# Substitutions in a minibinder against a Bordetella HPt domain-containing protein

The target is an HPt domain-containing protein from Bordetella.

Target sequence: MVHIDTVLSLYPDASIRRRLLEEALAHLHDDLATLRVAVTAGDFRQARQQAHRAKGTVSFLGHVHALPAFDRLAAALDTENAGAVGPSYARVEALLLELEIRLRQHLAAL

Starting binder sequence: DIEELRGQMRYLNSLYDRQIAAVEASGDLSPAEKRRFISNIKYSRAAFNALYLRLLRALKDMAGIPPSDDDYDLLADDPDDD

The predicted pose of the binder on its target:
């Protein structure tokens, strides 16, 4: 599994690392926004697709301890269990916001 | 550099291909479960490849290198509508 630190190790220059981290943050933000819209609209099929997109992004960035939360959200969406979608989405949202903080800390350390 | 990143991307796509093959070969999954797991893997792969392309384009922009058709070689391998 690719980790963002492995990609960054290929590019020691701080300006390149900054641009790569900024693009990763923008991508993550777009994934969260799209997932939030689908969940809020009650569009369970779209929310499932967006949850798996966000899971792929998180896997690439190396935030792997968050992956089980995505699986729980996907299961709630697959069964259309509206009572479980809210809590499972809230957990996924918190983890995505935590990842954004981690990426901003990487940017600050440059 | 860009070529090393391309190599990593080819390797990761091969890992996704192996995951799909393992799901297809499973004796424990129903056909409906196989289709679901493969669809989920394909969405994750598409997101991974989209982020890769975003990073590749940023690197080329910083280097003053124009985009090329070769940038999309990895994405053309696996349509989602099958």
């Amino acid at each position: 599994m690719v980790h963002i630190d492995t990609v960054l190790s290929l590019y020691p220059d701080a300006s390149i690392r900054r641009r790569l981290l900024e693009e990763a943050l923008a991508h993550l933000h777009d994934d969260l926004a799209t997932l939030r819209v689908a969940v809020t609209a009650g569009d369970f099929r779209q929310a499932r697709q967006q949850a798996h997109r966000a899971k792929g992004t998180v896997s690439f960035l190396g935030h792997v301890h968050a992956l089980p939360a995505f699986d729980r959200l996907a299961a709630a969406l697959d069964t259309e269990n509206a009572g479980a979608v809210g809590p499972s989405y809230a957990r996924v949202e918190a983890l995505l916001l935590e990842l954004e903080i981690r990426l901003r800390q990487h940017l600050a350390a440059l | 550099d860009i070529e090393e990143l391309r190599g990593q991307m080819r390797y990761l796509n091969s890992l996704y291909d192996r995951q799909i093959a393992a799901v297809e070969a499973s004796g424990d999954l129903s056909p409906a479960e196989k289709r679901r797991f493969i669809s989920n893997i394909k969405y994750s792969r598409a997101a991974f490849n989209a982020l890769y392309l975003r990073l590749l384009r940023a690197l080329k922009d910083m280097a003053g290198i124009p985009p090329s058709d070769d940038d999309y070689d990895l994405l053309a391998d696996d349509p989602d509508d099958d």

All structures and effects described here come from a computational model and, though plausible, have not been checked by experiment.

## The hydrophobic face and the target's N-terminus

The first mutant is L55D, in the binder's second helix, where Leu55 lies against the target's Leu20 and Phe60. Predicted affinity decreases relative to the starting design. The model can no longer place the binder reliably, probably because a carboxylate among these nonpolar side chains would give up its water with nothing to pair with.

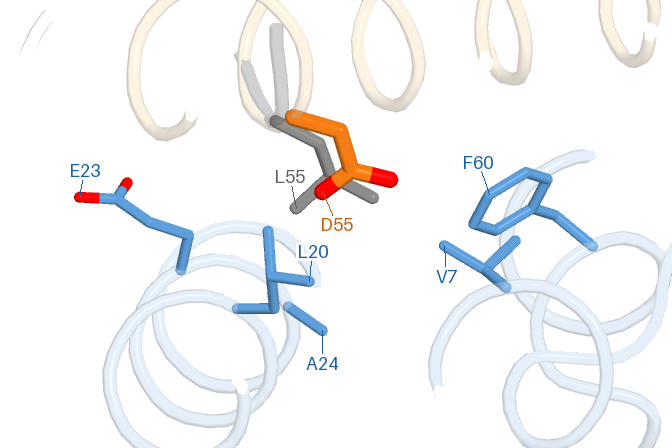
L55D overlaid on the earlier design's pose, with the old side chain in gray, the new one in orange, and target residues including Leu20 and Phe60 in blue. In every panel, a dashed line is a polar contact in that particular model; some don't hold up in repeat predictions, and the text doesn't count them.

In the binder's first helix, L12M replaces a leucine that rests on the target's Met1 and Val2. Predicted affinity increases greatly, and this becomes the best design so far. Met12 keeps the same partners, while the binder's Met9 now reaches target Val2 and Phe60, and its Tyr43 meets target His52. The flexible, unbranched methionine may let both helices settle more closely onto the target.

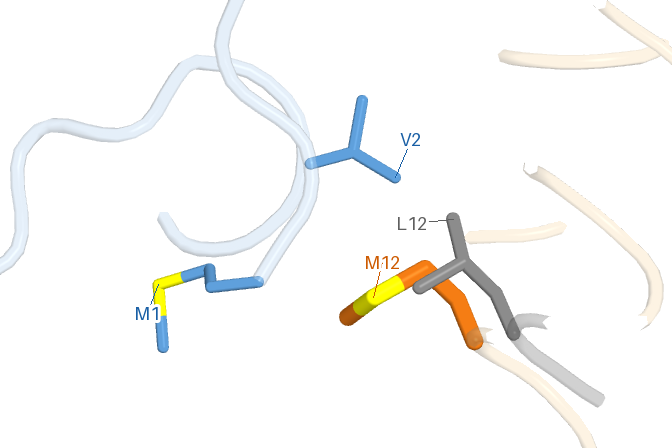
L12M beside the target's Met1 and Val2.

With Met12 in place, the next mutant is Q8K+R54P. The binder's Gln8 only grazes target Thr6, whereas its Arg54 lies along target Glu23, Ala26 and His27 and forms salt bridges with Glu23 and Asp30. The pair brings a large decrease in predicted affinity, and no dependable binding mode emerges. I suspect the proline, which removes the charge and tends to break a helix, but this mutant does not separate the substitutions.

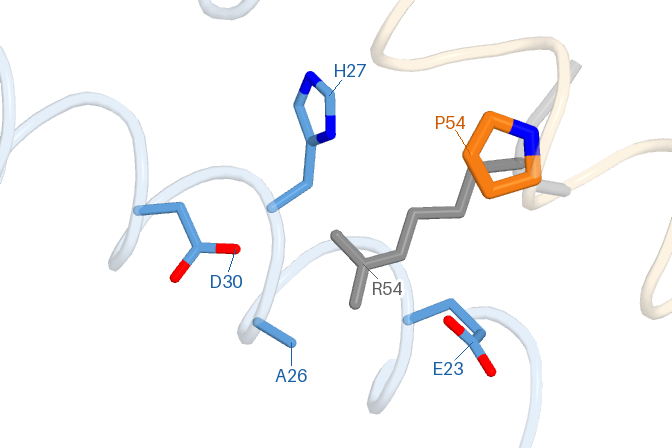
R54P superposed on the earlier pose, with target Glu23, Ala26, His27 and Asp30.

F48S changes a second-helix phenylalanine whose ring contacts the target's Val2, Gly56, Ser59 and Phe60. Predicted affinity decreases. The serine only skims Gly56 and Phe60, and although the binder's Ala47 gains contact with target Gly56, its Met9 loses target Val2. In this setting, nothing seems to make up for the nonpolar surface that the ring buried.

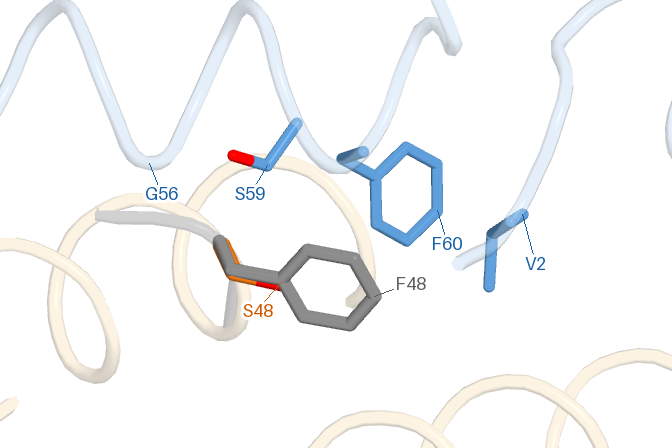
F48S among the target's Val2, Gly56, Ser59 and Phe60.

## Charged residues along the rim

Near the binder's N-terminus, E4K reverses the charge of a glutamate that leans on target Leu10. The result is a decrease in predicted affinity. Lys4 still touches Leu10, but the binder's Met9 and Met12 lose target Val2 and Met1 respectively, and its terminal Asp82 loses a salt bridge to target Arg48. The cost appears to lie in these indirect changes.

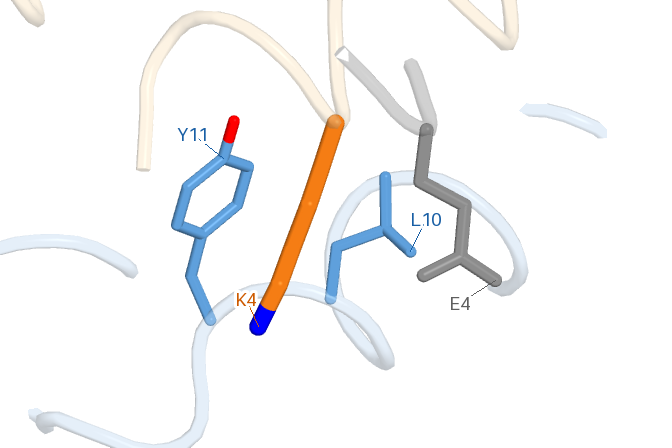
E4K next to the target's Leu10 and Tyr11.

Toward the end of the second helix, D61G removes a side chain that forms a salt bridge with target Arg19. Predicted affinity decreases sharply. Gly61 makes no lasting contact, and the bridge from binder Asp82 to target Arg48 also disappears. Losing the pairing with Arg19 is the simplest explanation, though glycine may also fray this end of the helix.

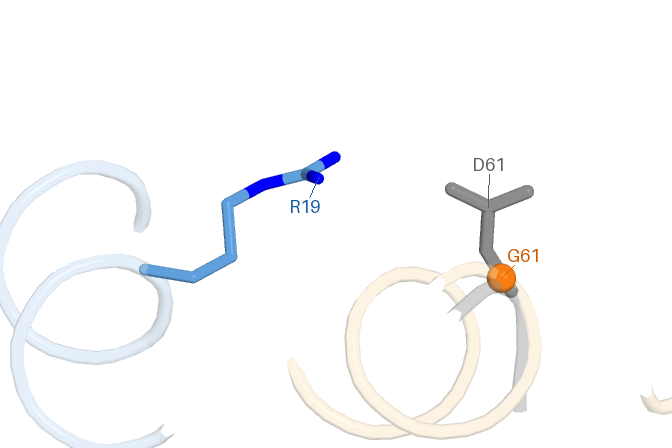
D61G and the target's Arg19.

R54L changes only the binder arginine that lies over target Ala26 and His27 and pairs with Glu23 and Asp30. There is a large decrease in predicted affinity, and the binder's placement becomes uncertain. Leucine is comfortable in a helix and offers nonpolar surface, so what is missing is probably the arginine's positive charge and its reach to the target's acidic side chains.

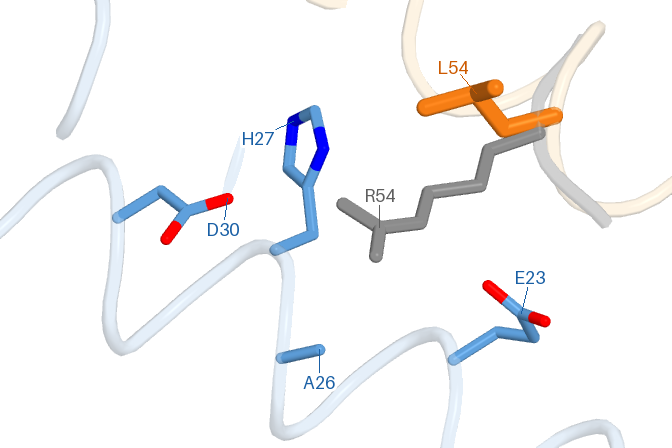
R54L overlaid on the earlier pose, facing target Glu23, Ala26, His27 and Asp30.

## The middle of the second helix and the contacts on either side

A47G takes away a methyl group that sits against the target's Arg53. Predicted affinity increases, so the best design so far now carries L12M+A47G. Gly47 lightly brushes target His27, Arg53, Gly56 and Thr57, and farther along the helix the binder's Arg36 gains packing against target Asp78. Glycine usually costs some helix stability, but here the room it makes may allow a closer approach that outweighs the cost.

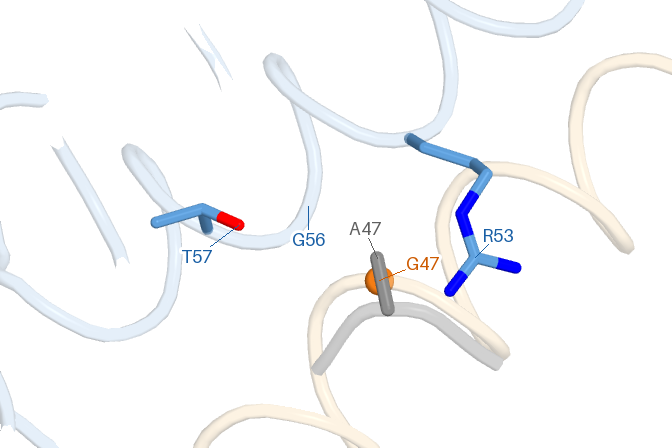
A47G opposite the target's Arg53, Gly56 and Thr57.

E4K is next made in the Gly47 design, where the binder's Glu4 still rests on target Leu10. Predicted affinity decreases. Lysine keeps that contact and binder Met62 gains target Ser15, but binder Ile2 loses its backbone hydrogen bond to target Tyr11, and binder Met9 comes away from target Val2 and Phe60. As before, this substitution alone seems to loosen the first helix's hold.

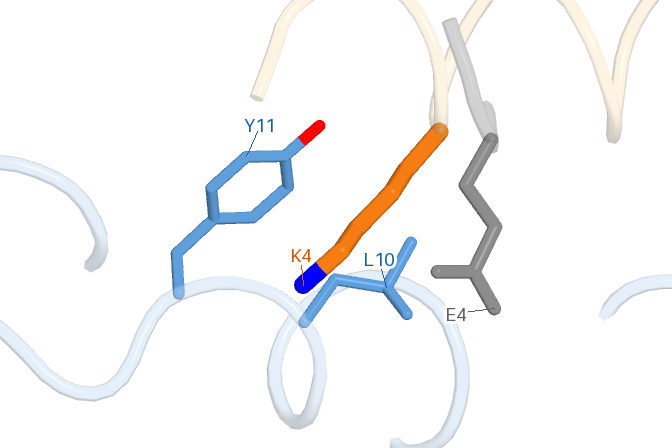
E4K in the Gly47 design, with target Leu10 and Tyr11.

The binder's Asn40 hydrogen-bonds to target Arg48 and His52 and lies against the histidine. With N40E, predicted affinity decreases steeply. Glu40 still touches His52, but the hydrogen bonds are gone. The binder's Ile2 and Met9 also lose contacts, while its Gln8 and Leu51 pick up target Val2 and Ala24 respectively. An acid near an arginine looks attractive on paper, yet the shorter, neutral amide apparently has the geometry this site needs.

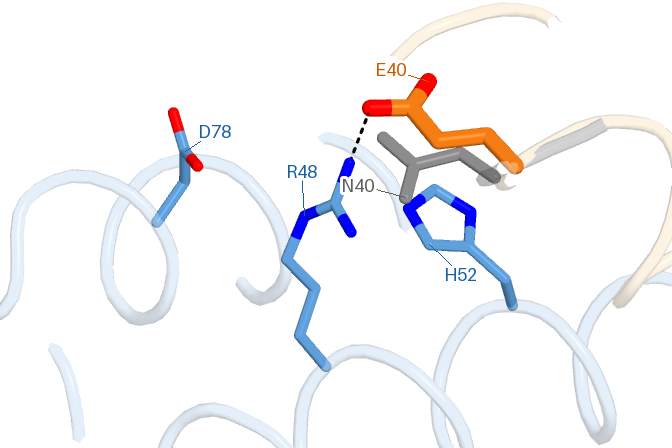
N40E with the target's Arg48, His52 and Asp78.

Y52F+R54Q removes the hydroxyl from a binder tyrosine that just reaches target Phe60, and puts a neutral amide in place of the arginine paired with target Glu23 and Asp30. A large decrease in predicted affinity follows, with no well-defined complex. The share of Y52F is unknown, but glutamine cannot form salt bridges, and the result agrees with that of R54L alone.

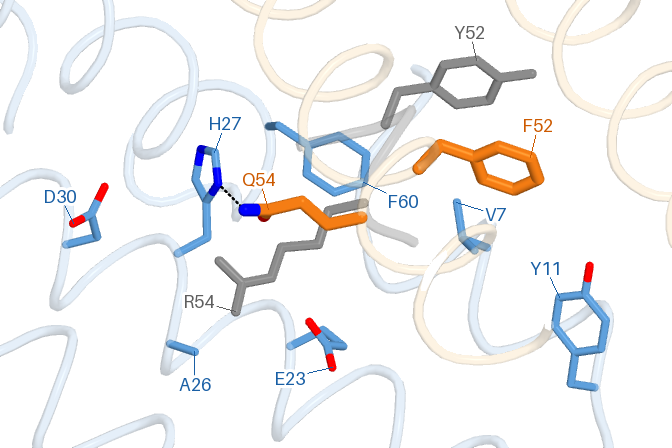
Y52F+R54Q with target residues including Glu23, His27, Asp30 and Phe60.

F37E puts an acid at a second-helix position that has no persistent contact with the target. Predicted affinity is essentially unchanged, and the substitution is not kept. Glu37 does not engage the target either, which probably explains why so large a change in chemistry is tolerated. A new contact between binder Leu51 and target Ala24 brings no evident benefit.

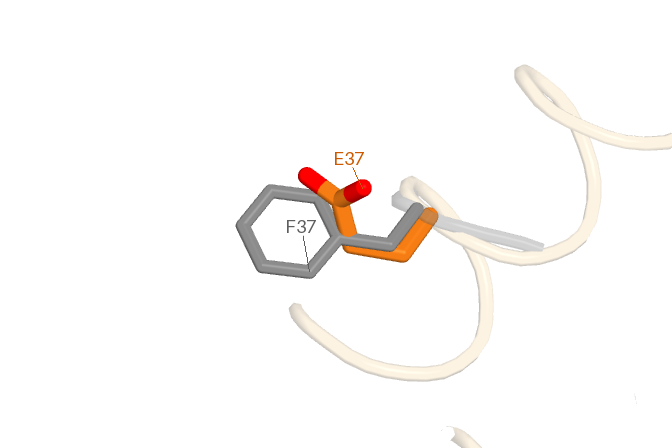
F37E, with no target residue near enough to be drawn.

G47D adds a short acidic side chain where the binder's glycine skims target His27, Arg53, Gly56 and Thr57. Predicted affinity decreases greatly, and the model finds no convincing way to dock the binder. Aspartate might in principle pair with Arg53, but the gap is probably too narrow to admit it.

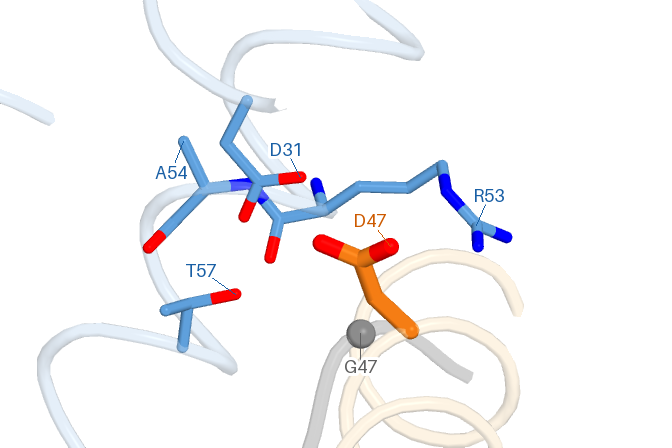
G47D superposed on the earlier pose, with target Asp31, Arg53, Ala54 and Thr57.

## Around the target's Leu10 and Phe60

E4K+F48S changes both helices at once. In the best design so far, Glu4 lies on target Leu10, and Phe48 contacts target Val2, Gly56 and Phe60. Predicted affinity increases, and both substitutions are carried forward. Lys4 hydrogen-bonds to the backbone of target Leu10 and packs against Leu10 and Tyr11, while Ser48 hydrogen-bonds to the backbone of target Gly56 and touches Phe60.

The binder's first helix also changes partners. Its Leu5 and Gln8 gain target Phe60 and its Met12 gains target Ser59, while its Ile2, Met9 and Met12 let go of target Tyr11, Val2 and Met1 respectively. My reading is that removing the ring lets this helix shift toward Phe60, with the lysine securing the new position. Each substitution lowered predicted affinity alone, so neither can take the credit. Gly47 may contribute too, since F48S alone was made only alongside Ala47.

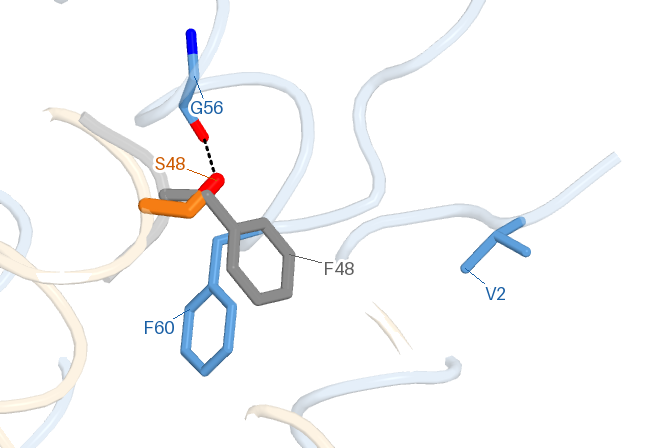
F48S in the E4K+F48S mutant, with target Val2, Gly56 and Phe60.

## The target's basic patch

In the binder's acidic tail, D81K reverses the charge of an aspartate that lies against target Arg45 and forms a salt bridge with it. Predicted affinity stays about level, and Asp81 is retained. Lys81 has no stable partner and binder Tyr43 loses target His52, but the binder's Asp78 and Asp80 now pair with target Arg53. The tail seems flexible enough to trade one ion pair for another.

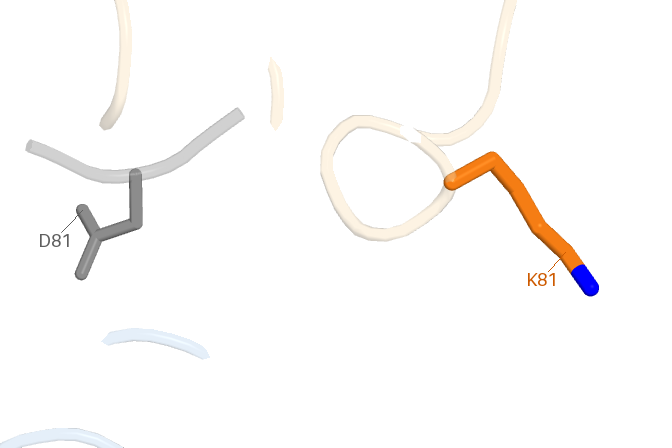
D81K, with the old binder overlaid on the new pose and no target residue close enough to draw.

G47L places a large nonpolar side chain where the binder's glycine makes glancing contact with target His27, Arg53, Gly56 and Thr57. Predicted affinity decreases sharply, leaving no trustworthy bound arrangement. Since both leucine and aspartate fare badly, and even alanine trails glycine, size is the likely constraint at this position.

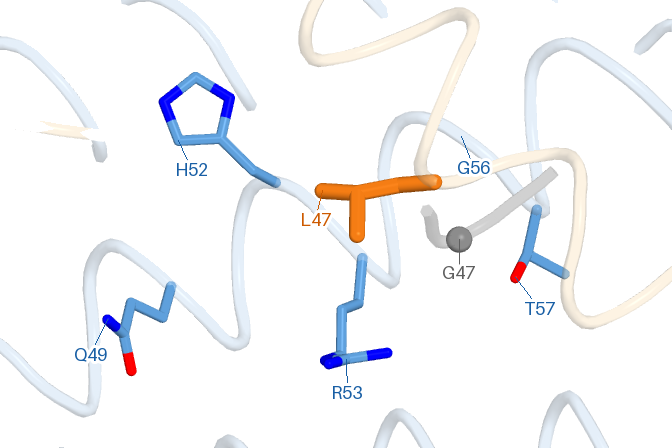
G47L with the target's Gln49, His52, Arg53, Gly56 and Thr57.

One helical turn away, S44E replaces a binder serine that hydrogen-bonds to the backbone of target His52. There is little change in predicted affinity, so Ser44 stays. Glu44 gives up that bond for packing and a salt bridge with target Lys55. Elsewhere, binder Gln8 hydrogen-bonds to the backbone of target Phe60, binder Leu51 gains target Thr57, and binder Tyr43 loses target His52. The gains and losses appear to cancel.

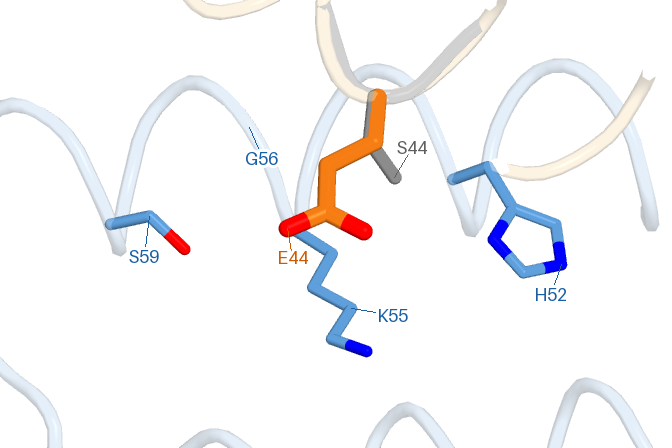
S44E near the target's His52, Lys55, Gly56 and Ser59.

## The hydrophobic patch and its edges

M12H+A50Q alters the binder's Met12, now resting on target Ser59 and Phe60, and its Ala50, which scarcely reaches target His27 and Arg53. Predicted affinity holds roughly steady, and neither substitution is kept. His12 maintains the contact with Phe60, while Gln50 only brushes His27. Histidine may be an adequate packing partner in this arrangement, although opposing effects of the two substitutions cannot be excluded.

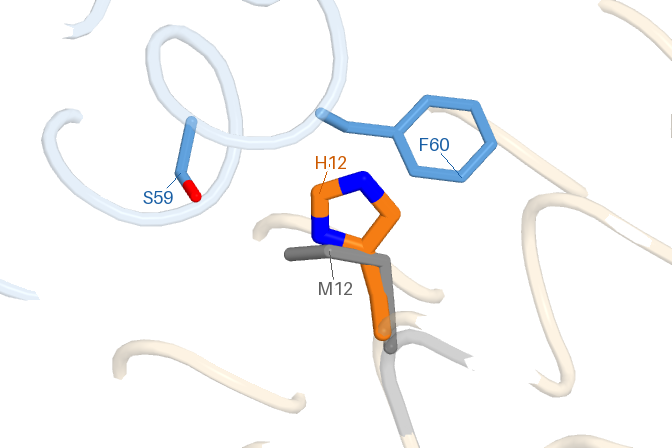
M12H beside the target's Ser59 and Phe60.

L55F puts an aromatic ring in place of the binder leucine that sits against target Leu20. Predicted affinity is about the same, and Leu55 remains. Phe55 spreads over target Leu20, Glu23, Ala24 and Phe60, and binder Gln8 gains a hydrogen bond to the Phe60 backbone, but binder Met9 loses its packing on that residue. The ring may simply take over surface that was already covered. Taken with L55D, this suggests that nonpolar character matters more here than exact size.

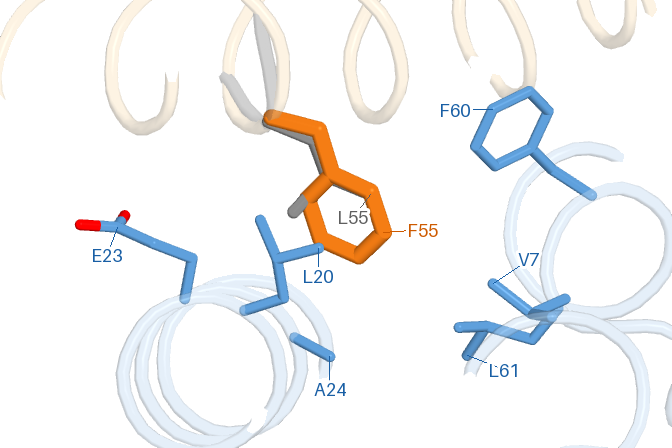
L55F among target residues including Leu20, Glu23, Ala24 and Phe60.

## The interface as a whole

The best design overall is E4K+L12M+A47G+F48S, with a confidently modelled interface and a large increase in predicted affinity over the start.

Final binder sequence: DIEKLRGQMRYMNSLYDRQIAAVEASGDLSPAEKRRFISNIKYSRAGSNALYLRLLRALKDMAGIPPSDDDYDLLADDPDDD

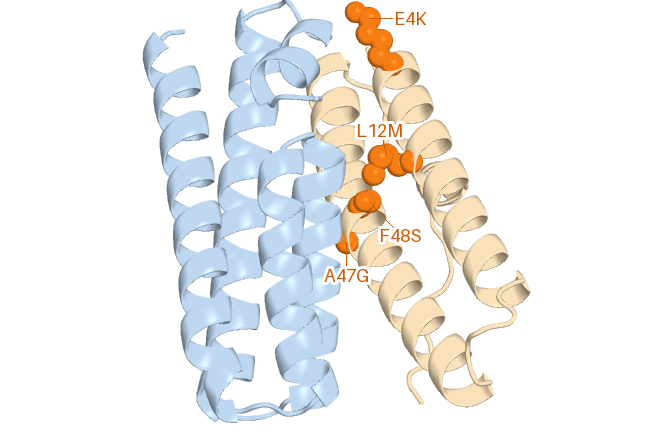
The final complex, with the target in pale blue, the binder in pale orange, and side chains that differ from the start as orange spheres.

The predictions favor a binder whose second helix carries well-matched polar anchors: Arg54 for the target's Glu23 and Asp30, Asp61 for its Arg19, and Asn40 for its Arg48 and His52. Where that helix passes target Arg53, Gly56 and Thr57, they favor glycine at binder position 47. Position 55 needs a nonpolar side chain, leucine or phenylalanine, to join the binder's Leu51 and Leu59 in covering the target's Leu20 and Phe60.

On the first helix, methionine is favored over leucine at position 12, and histidine appears tolerable in the final arrangement. Lys4 and Ser48 are favored together, with the first helix gathered around target Phe60, although each was unfavorable when made alone. Binder positions 37, 44 and 81 are more forgiving, probably because they make no contact or because other contacts can compensate. The changes to avoid, as modelled, are removing the charge at 54 or 61, exchanging Asn40 for glutamate, adding bulk at 47, and burying an acid at 55.